The target is a putative squalene phytoene synthase protein from Dothideomycetes.

Target sequence: MPLNYDSPSFTLQTFIPPHARDAYLAIRAFNIDVARVADQTSNTTVGRMRMQFWRDAVTRALQGSPPKEPVAVLLAHAAESLNARTGGHARLGKSWFLRIISEREKALGNPPFANLAALESLCH

Starting binder sequence: DEDDEELAEDLENAIYIFKEALKSSGGEWPDDAREDFEYMLSLYSRLKGDPEIFDRYYSELLS

Folding the sequences together gives this model.
């Protein structure tokens, strides 16, 4: 398993900044849209259905077959560009996106994480 | 678990992507981008069991 992040000369060194910008923007847009699920739904069942949509969308986007959703299309483009340039060594991995979705799903029915932490502070 | 190693690798790539993009932005970071970066670093540090990872990456970004 190539987890040698302690060396600055490993494969990520070949990563070109323009490809990082596209991937960065895709990740930022994804985070915004998933965070908005809680703001846009008061019903946790609907919110969980939208989280499942995002799980499927991410999976399909990273396989090269995104749904007709602008952020999913952006992810697919960024992942393809990154994979082609680095031979798969610096990829947008599905596991990270799925972890973000699961963490946001746990928070459905409550305020955003910052609000929850602030609420607990006030109670002390 | 073996999912933790795959997640750690994926996080390392995402952290690198954010670091490079944020460094090239001239040092001005939207608050939500900083929060995302800090979240990724906290999760990565926890997965690796190495709190120095957070300080290493975050301090390099700020300097």
């Amino acid at each position: 398993m190539p987890l040698n992040y302690d060396s600055p000369s490993f494969t990520l060194q070949t990563f070109i900044p323009p490809h990082a910008r596209d991937a960065y923007l895709a990740i930022r847009a994804f985070n915004i849209d998933v965070a908005r699920v809680a703001d846009q739904t008061s019903n946790t069942t609907v919110g969980r259905m939208r989280m499942q949509f995002w799980r499927d969308a991410v999976t399909r986007a990273l396989q090269g077959s995104p749904p007709k959703e602008p952020v999913a299309v952006l992810l697919a483009h960024a992942a393809e560009s990154l994979n082609a340039r680095t031979g798969g060594h610096a990829r947008l991995g599905k596991s990270w996106f799925l972890r973000i979705i699961s963490e946001r799903e746990k928070a459905l029915g409550n305020p955003p994480f910052a609000n929850l932490a602030a609420l607990e502070s006030l109670c002390h | 678990d073996e999912d933790d190693e795959e997640l750690a690798e994926d996080l390392e790539n995402a952290i690198y992507i954010f670091k490079e993009a944020l460094k090239s932005s001239g040092g001005e970071w939207p608050d939500d981008a900083r929060e995302d970066f800090e979240y990724m670093l906290s999760l990565y540090s926890r997965l690796k069991g190495d709190p120095e990872i957070f300080d290493r990456y975050y301090s390099e970004l700020l300097s």

All structures and binding effects described here are computed predictions, not measurements.

The binder's Tyr39, in helix 2, just grazes target Glu103. Does Tyr39Phe make predicted binding tighter, looser or the same? Looser, so the starting design remains the incumbent, the best so far. The mutant cannot be placed reliably on the target, which leaves the role of the lost hydroxyl unclear.

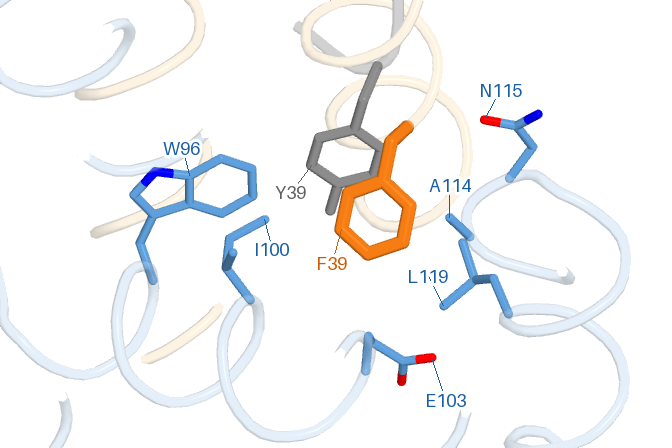
Tyr39Phe, with the old side chain gray, the new one orange and target residues, including Trp96 and Glu103, blue. The close-ups each come from a single predicted structure, whose polar contacts are dashed; the text follows the consensus of the predictions, so the two can differ.

The binder's Glu12, in helix 1, has no steady target partner. Is Glu12Met tolerated without loss of predicted affinity? No, affinity drops. No dependable binding arrangement emerges, and the contacts do not explain why.

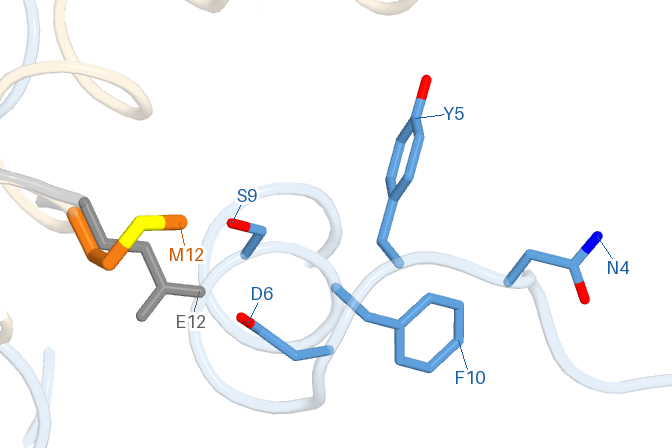
Glu12Met, with target Asn4, Tyr5 and Phe10.

The binder's Asp10, in helix 1, forms a salt bridge with target Arg91, touches Gly93 and hydrogen-bonds to Ser95, including its backbone. Would Asp10Met make a stronger or weaker candidate? Weaker, the prediction says. Its placement is uncertain, plausibly because methionine cannot replace the carboxylate's polar bonds.

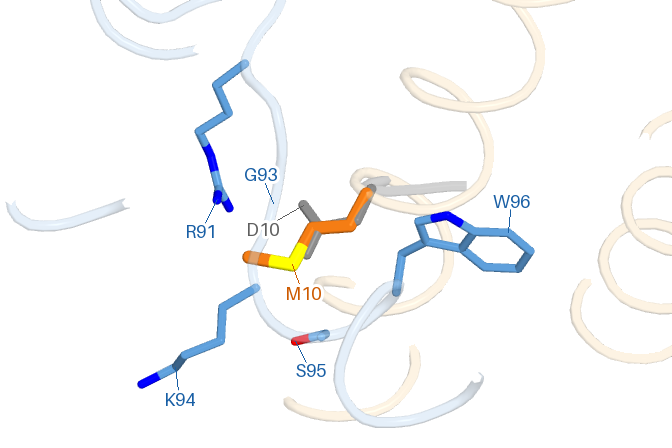
Asp10Met laid onto the earlier pose, with target Arg91, Gly93 and Ser95.

In binder helix 1, Glu5 makes no lasting contact, while Phe18 rests against target Tyr24, Ile27 and Arg28. Is Glu5Leu with Phe18Ile predicted to outperform the incumbent? No, it underperforms and docks unreliably. Isoleucine may cover that patch less well than a ring, but either substitution could be responsible.

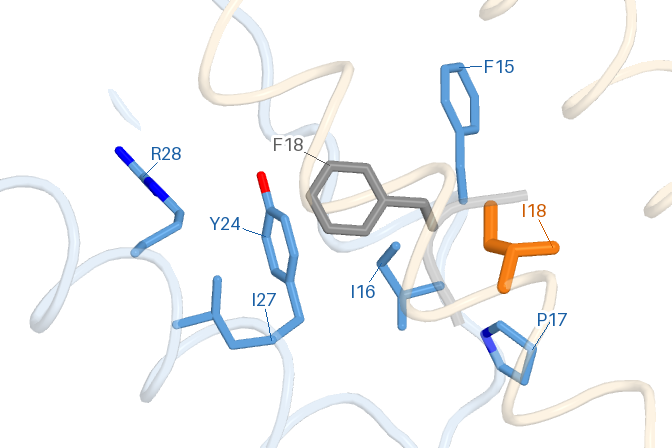
Phe18Ile, with target Tyr24, Ile27 and Arg28.

The binder's Ala21, in helix 1, sits against target Tyr24. What is the verdict on Ala21Pro: tighter, looser or the same? Looser in the prediction, with no trustworthy pose. Proline lacks a backbone amide hydrogen and may distort the helix where it meets the target.

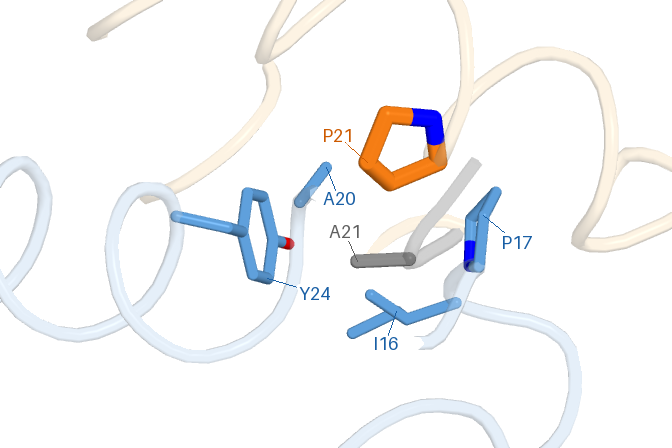
Ala21Pro, with target Ala20 and Tyr24.

The binder's Glu9, in helix 1, has no regular partner, whereas Asp32, in helix 2, forms a salt bridge with target Arg28. Does predicted affinity survive Glu9Arg with Asp32Glu? No, it falls, and the binding geometry is unresolved. The charge reversal or the longer acid might be at fault.

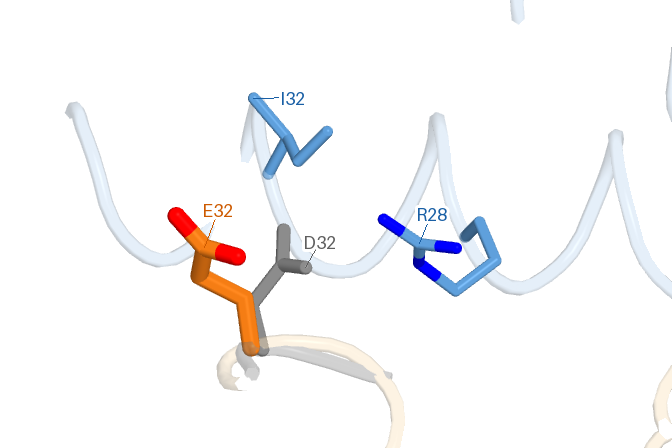
Asp32Glu laid onto the earlier pose, with target Arg28 and Ile32.

Would Glu12Ala, trimming a binder side chain with no steady target contact, give a stronger or weaker candidate? Weaker, as modelled, and again without a reliable placement. Since alanine and methionine both do worse, the charge may matter indirectly, or the starting interface may simply be easy to upset.

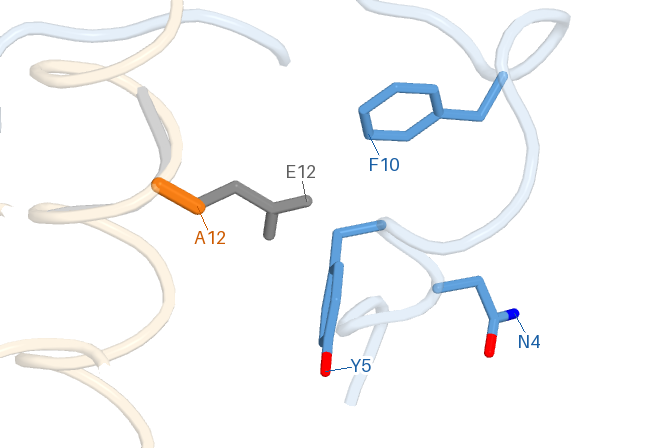
Glu12Ala laid onto the earlier pose, with target Asn4, Tyr5 and Phe10.

The binder's Asp36, in helix 2, touches and hydrogen-bonds to target Asn31. Is Asp36Glu expected to outperform the incumbent? Yes, by a wide margin, and it becomes the new incumbent. Glu36 keeps those contacts while the binder shifts: its Ser24 gains a hydrogen bond to the backbone of target Phe15, and its Leu7 leaves target Trp96 and Arg99. The extra methylene may let the acid reach its partner from a better overall seating.

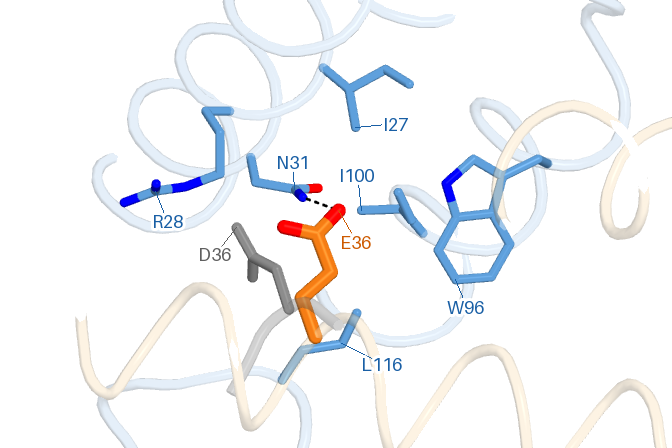
Asp36Glu, with target Arg28, Asn31 and Trp96.

The binder's Phe18 lies against target Tyr24, Ile27 and Arg28, while Glu60, in binder helix 3, has no steady contact. Is predicted binding tighter, looser or the same with Phe18Tyr and Glu60Asp? About the same, so neither is kept. Tyr18 retains the ring's contacts and hydrogen-bonds to target Asn31, and binder Leu43 meets target Trp96. Losing the bond from binder Ser24 may offset these gains.

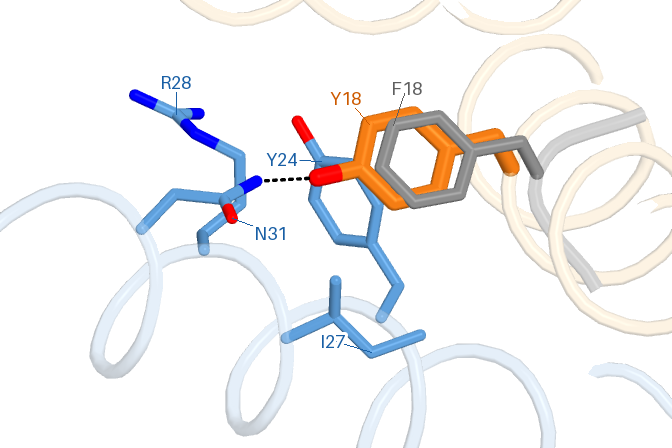
Phe18Tyr, with target Tyr24, Ile27, Arg28 and Asn31.

Is Phe18Tyr, on that same patch, tolerated alongside Trp29Ile, at a binder loop position with no lasting target contact? Yes, predicted affinity even improves, and both are carried forward. The pose shifts, with Tyr18 keeping the ring's contacts and Ile29 gaining none. Binder Leu43 reaches target Trp96, while binder Ile17 and Ser24 lose target Ile27 and Phe15, respectively. The loop substitution may help the helices settle, but neither substitution is tested alone.

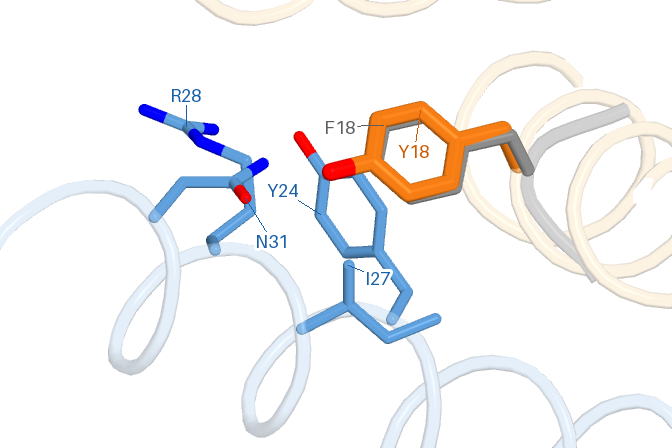
Phe18Tyr, drawn with target Tyr24, Ile27, Arg28 and Asn31.

The binder's Ala14, in helix 1, nestles against target Trp96. Would Ala14Asn be a stronger or weaker candidate? Neither; it is predicted to be equivalent and is not kept. Asn14 only brushes target Ile27, Leu92 and Trp96, and binder Leu43 loses Trp96. The amide seems to fit without adding anything.

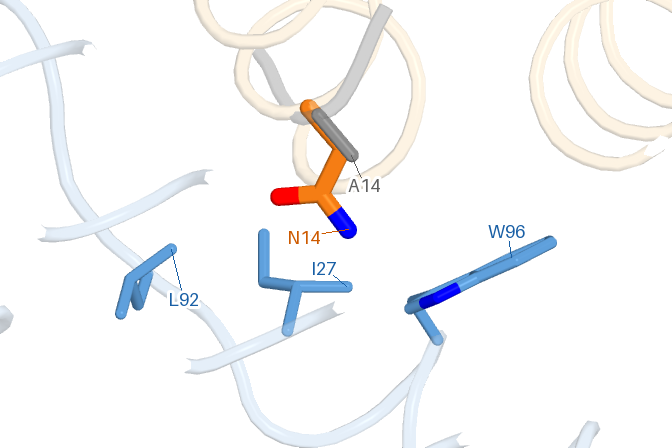
Ala14Asn, with target Ile27, Leu92 and Trp96.

The binder's Asn13, in helix 1, hydrogen-bonds to the backbone of target Arg91. Does Asn13Pro beat the incumbent in predicted binding? No, it falls behind. Pro13 merely skims Arg91, and binder Glu6 loses a hydrogen bond to target Ser95. The missing bonds and strain in the helix probably both contribute.

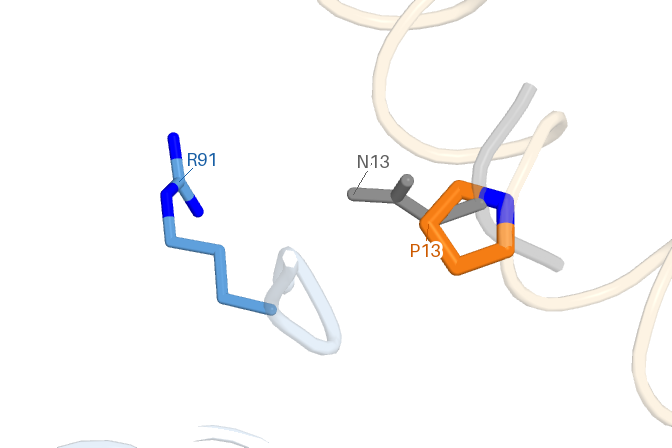
Asn13Pro, with target Arg91.

The binder's Glu20, in helix 1, lightly touches target Phe15 and Ala20. Does Glu20Ala tighten or loosen modelled binding? It stays about the same, and the incumbent stands. The alanine still grazes target Ala20, and binder Tyr16 picks up target Leu12. The acid apparently contributes little here.

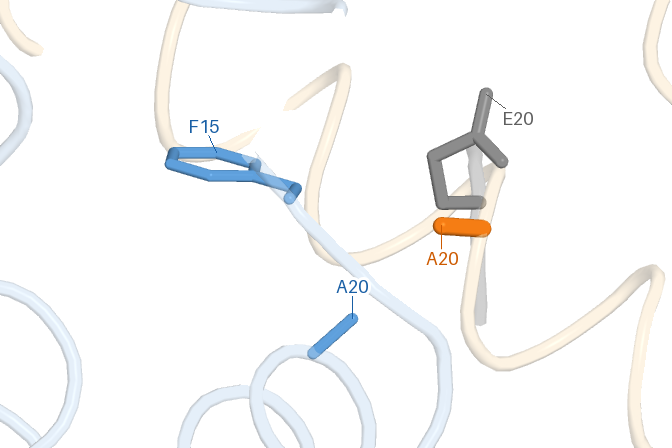
Glu20Ala, with target Phe15 and Ala20.

The binder's Leu43, in helix 2, leans on target Trp96 and Arg99. Is Leu43Val tolerated without loss of predicted affinity? Yes, affinity improves, and this mutant becomes the incumbent. Val43 keeps Trp96 but gives up Arg99. A compact side chain may fit more comfortably beside the indole ring, though the contacts alone do not explain the gain.

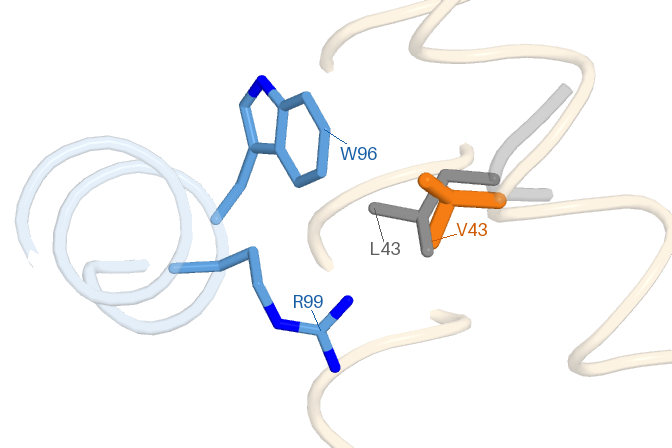
Leu43Val, with target Trp96 and Arg99.

The binder's Glu6, in helix 1, grazes target Ser95, while its Glu36 touches and hydrogen-bonds to target Asn31 and now forms a salt bridge with Arg28. Would Glu6Phe with Glu36Met be stronger or weaker? Far weaker in the prediction, with no convincing pose. Losing the polar bonds of Glu36 is the likely cause, although Phe6 may share the blame.

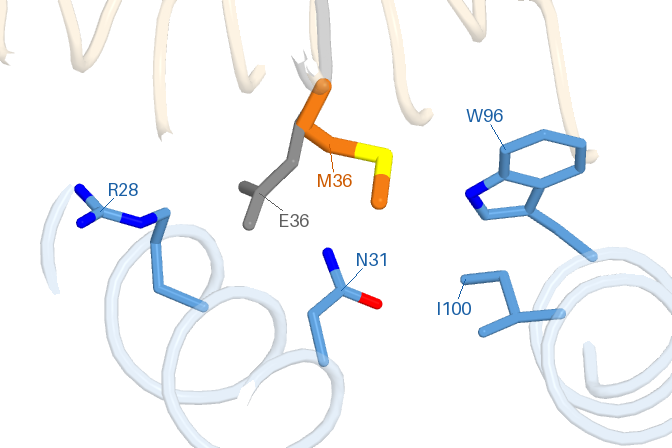
Glu36Met laid onto the earlier pose, with target Arg28 and Asn31.

The binder's Leu7, in helix 1, contacts target Ser95 and Trp96. Is Leu7Thr predicted to outperform the incumbent? No, it underperforms. The binder shifts, setting Thr7 against target Ser95 and Arg99. Binder Asp4 gains a salt bridge to Arg99, and binder Asp10 and Ala14 meet Trp96. However, binder Asp10 and Asn13 lose their hydrogen bonds to the target backbone, and binder Ile17 leaves target Tyr24. These losses seem to outweigh the gains.

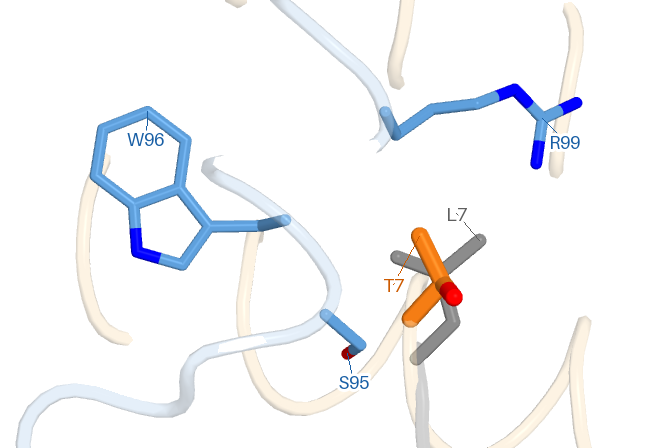
Leu7Thr, with target Ser95, Trp96 and Arg99.

The binder's Glu28 sits in a loop without a steady target partner. Does Glu28Arg make computed binding tighter, looser or the same? About the same, so it is not adopted. The arginine finds no partner either, which probably makes the charge unimportant here.

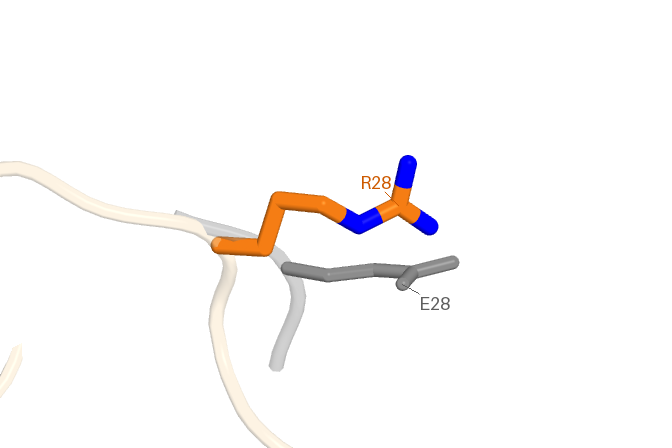
Glu28Arg, with no target residue close enough to draw.

The binder's Ala14 now only brushes target Ile27 and Trp96, and its Glu28 remains unengaged. Is Ala14Asn with Glu28Arg tolerated? Yes, with predicted affinity essentially unchanged, so the incumbent stays. Asn14 rests on target Trp96 and binder Ile17 regains target Ile27, apparently to little benefit, while the new arginine makes no lasting contact.

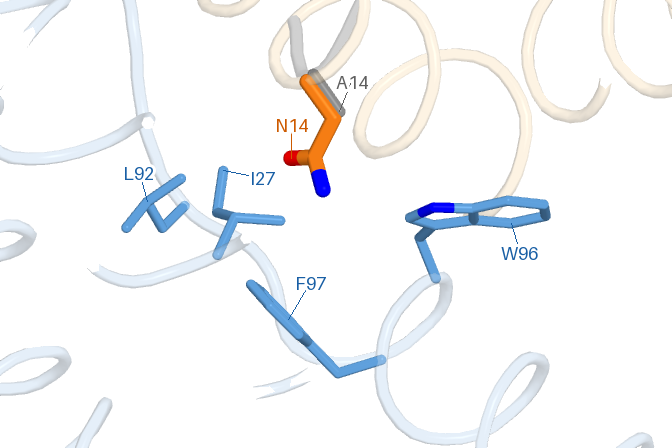
Ala14Asn, with target Ile27, Leu92, Trp96 and Phe97.

Would Ala14Asn alone, replacing that light touch on target Ile27 and Trp96, make the incumbent stronger or weaker? Neither, by prediction, and it is not kept. The same contacts appear as in the double mutant, suggesting that they come from the asparagine and add little overall.

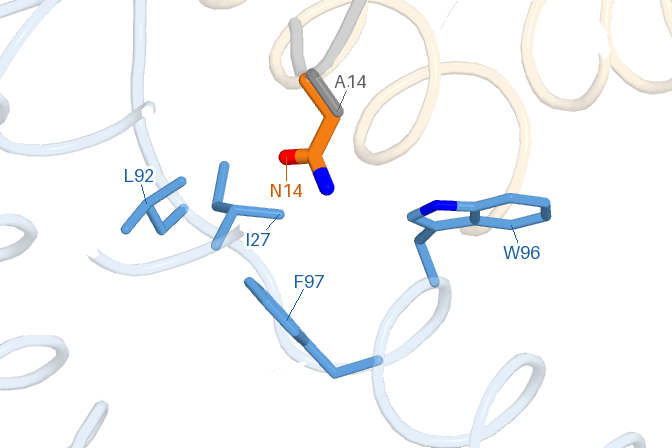
Ala14Asn, drawn with target Ile27, Leu92, Trp96 and Phe97.

The best design carries Phe18Tyr, Trp29Ile, Asp36Glu and Leu43Val, and is predicted to bind far better than the start, with a confidently modelled interface.

Final binder sequence: DEDDEELAEDLENAIYIYKEALKSSGGEIPDDAREEFEYMLSVYSRLKGDPEIFDRYYSELLS

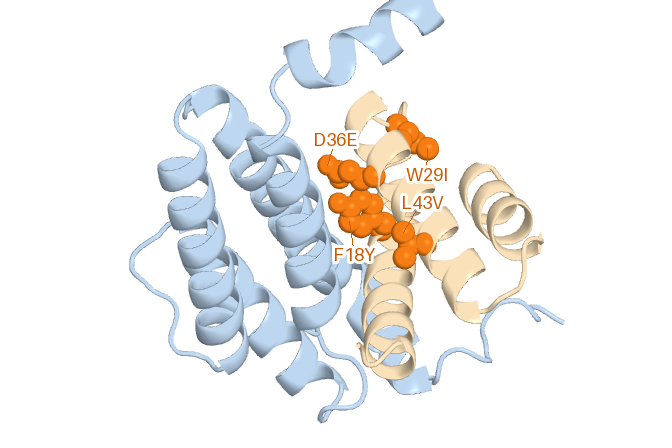
The final complex, with the target pale blue, the binder pale orange and side chains that differ from the start as orange spheres.

The predictions favor a binder that covers two aromatic target residues with largely nonpolar side chains. Binder Leu7, Leu11, Tyr39, Met40 and Val43 gather around target Trp96, with valine preferred to leucine at 43. Binder Ile17, Tyr18, Ala21, Leu22 and Ala33 surround target Tyr24, and a ring at 18 seems worth keeping.

They also favor polar anchors: acids at binder positions 32 and 36 for target Arg28, especially glutamate at 36, which also bonds to target Asn31, and binder Asp10 and Asn13 for the backbone of target Ser95 and Arg91. Binder positions 14, 20 and 28 tolerate the substitutions tried. The predictions argue against prolines in helix 1, threonine at 7 and nonpolar replacements for the anchoring acids, and, at least in the starting design, against removing the binder's Glu12 or the hydroxyl of its Tyr39.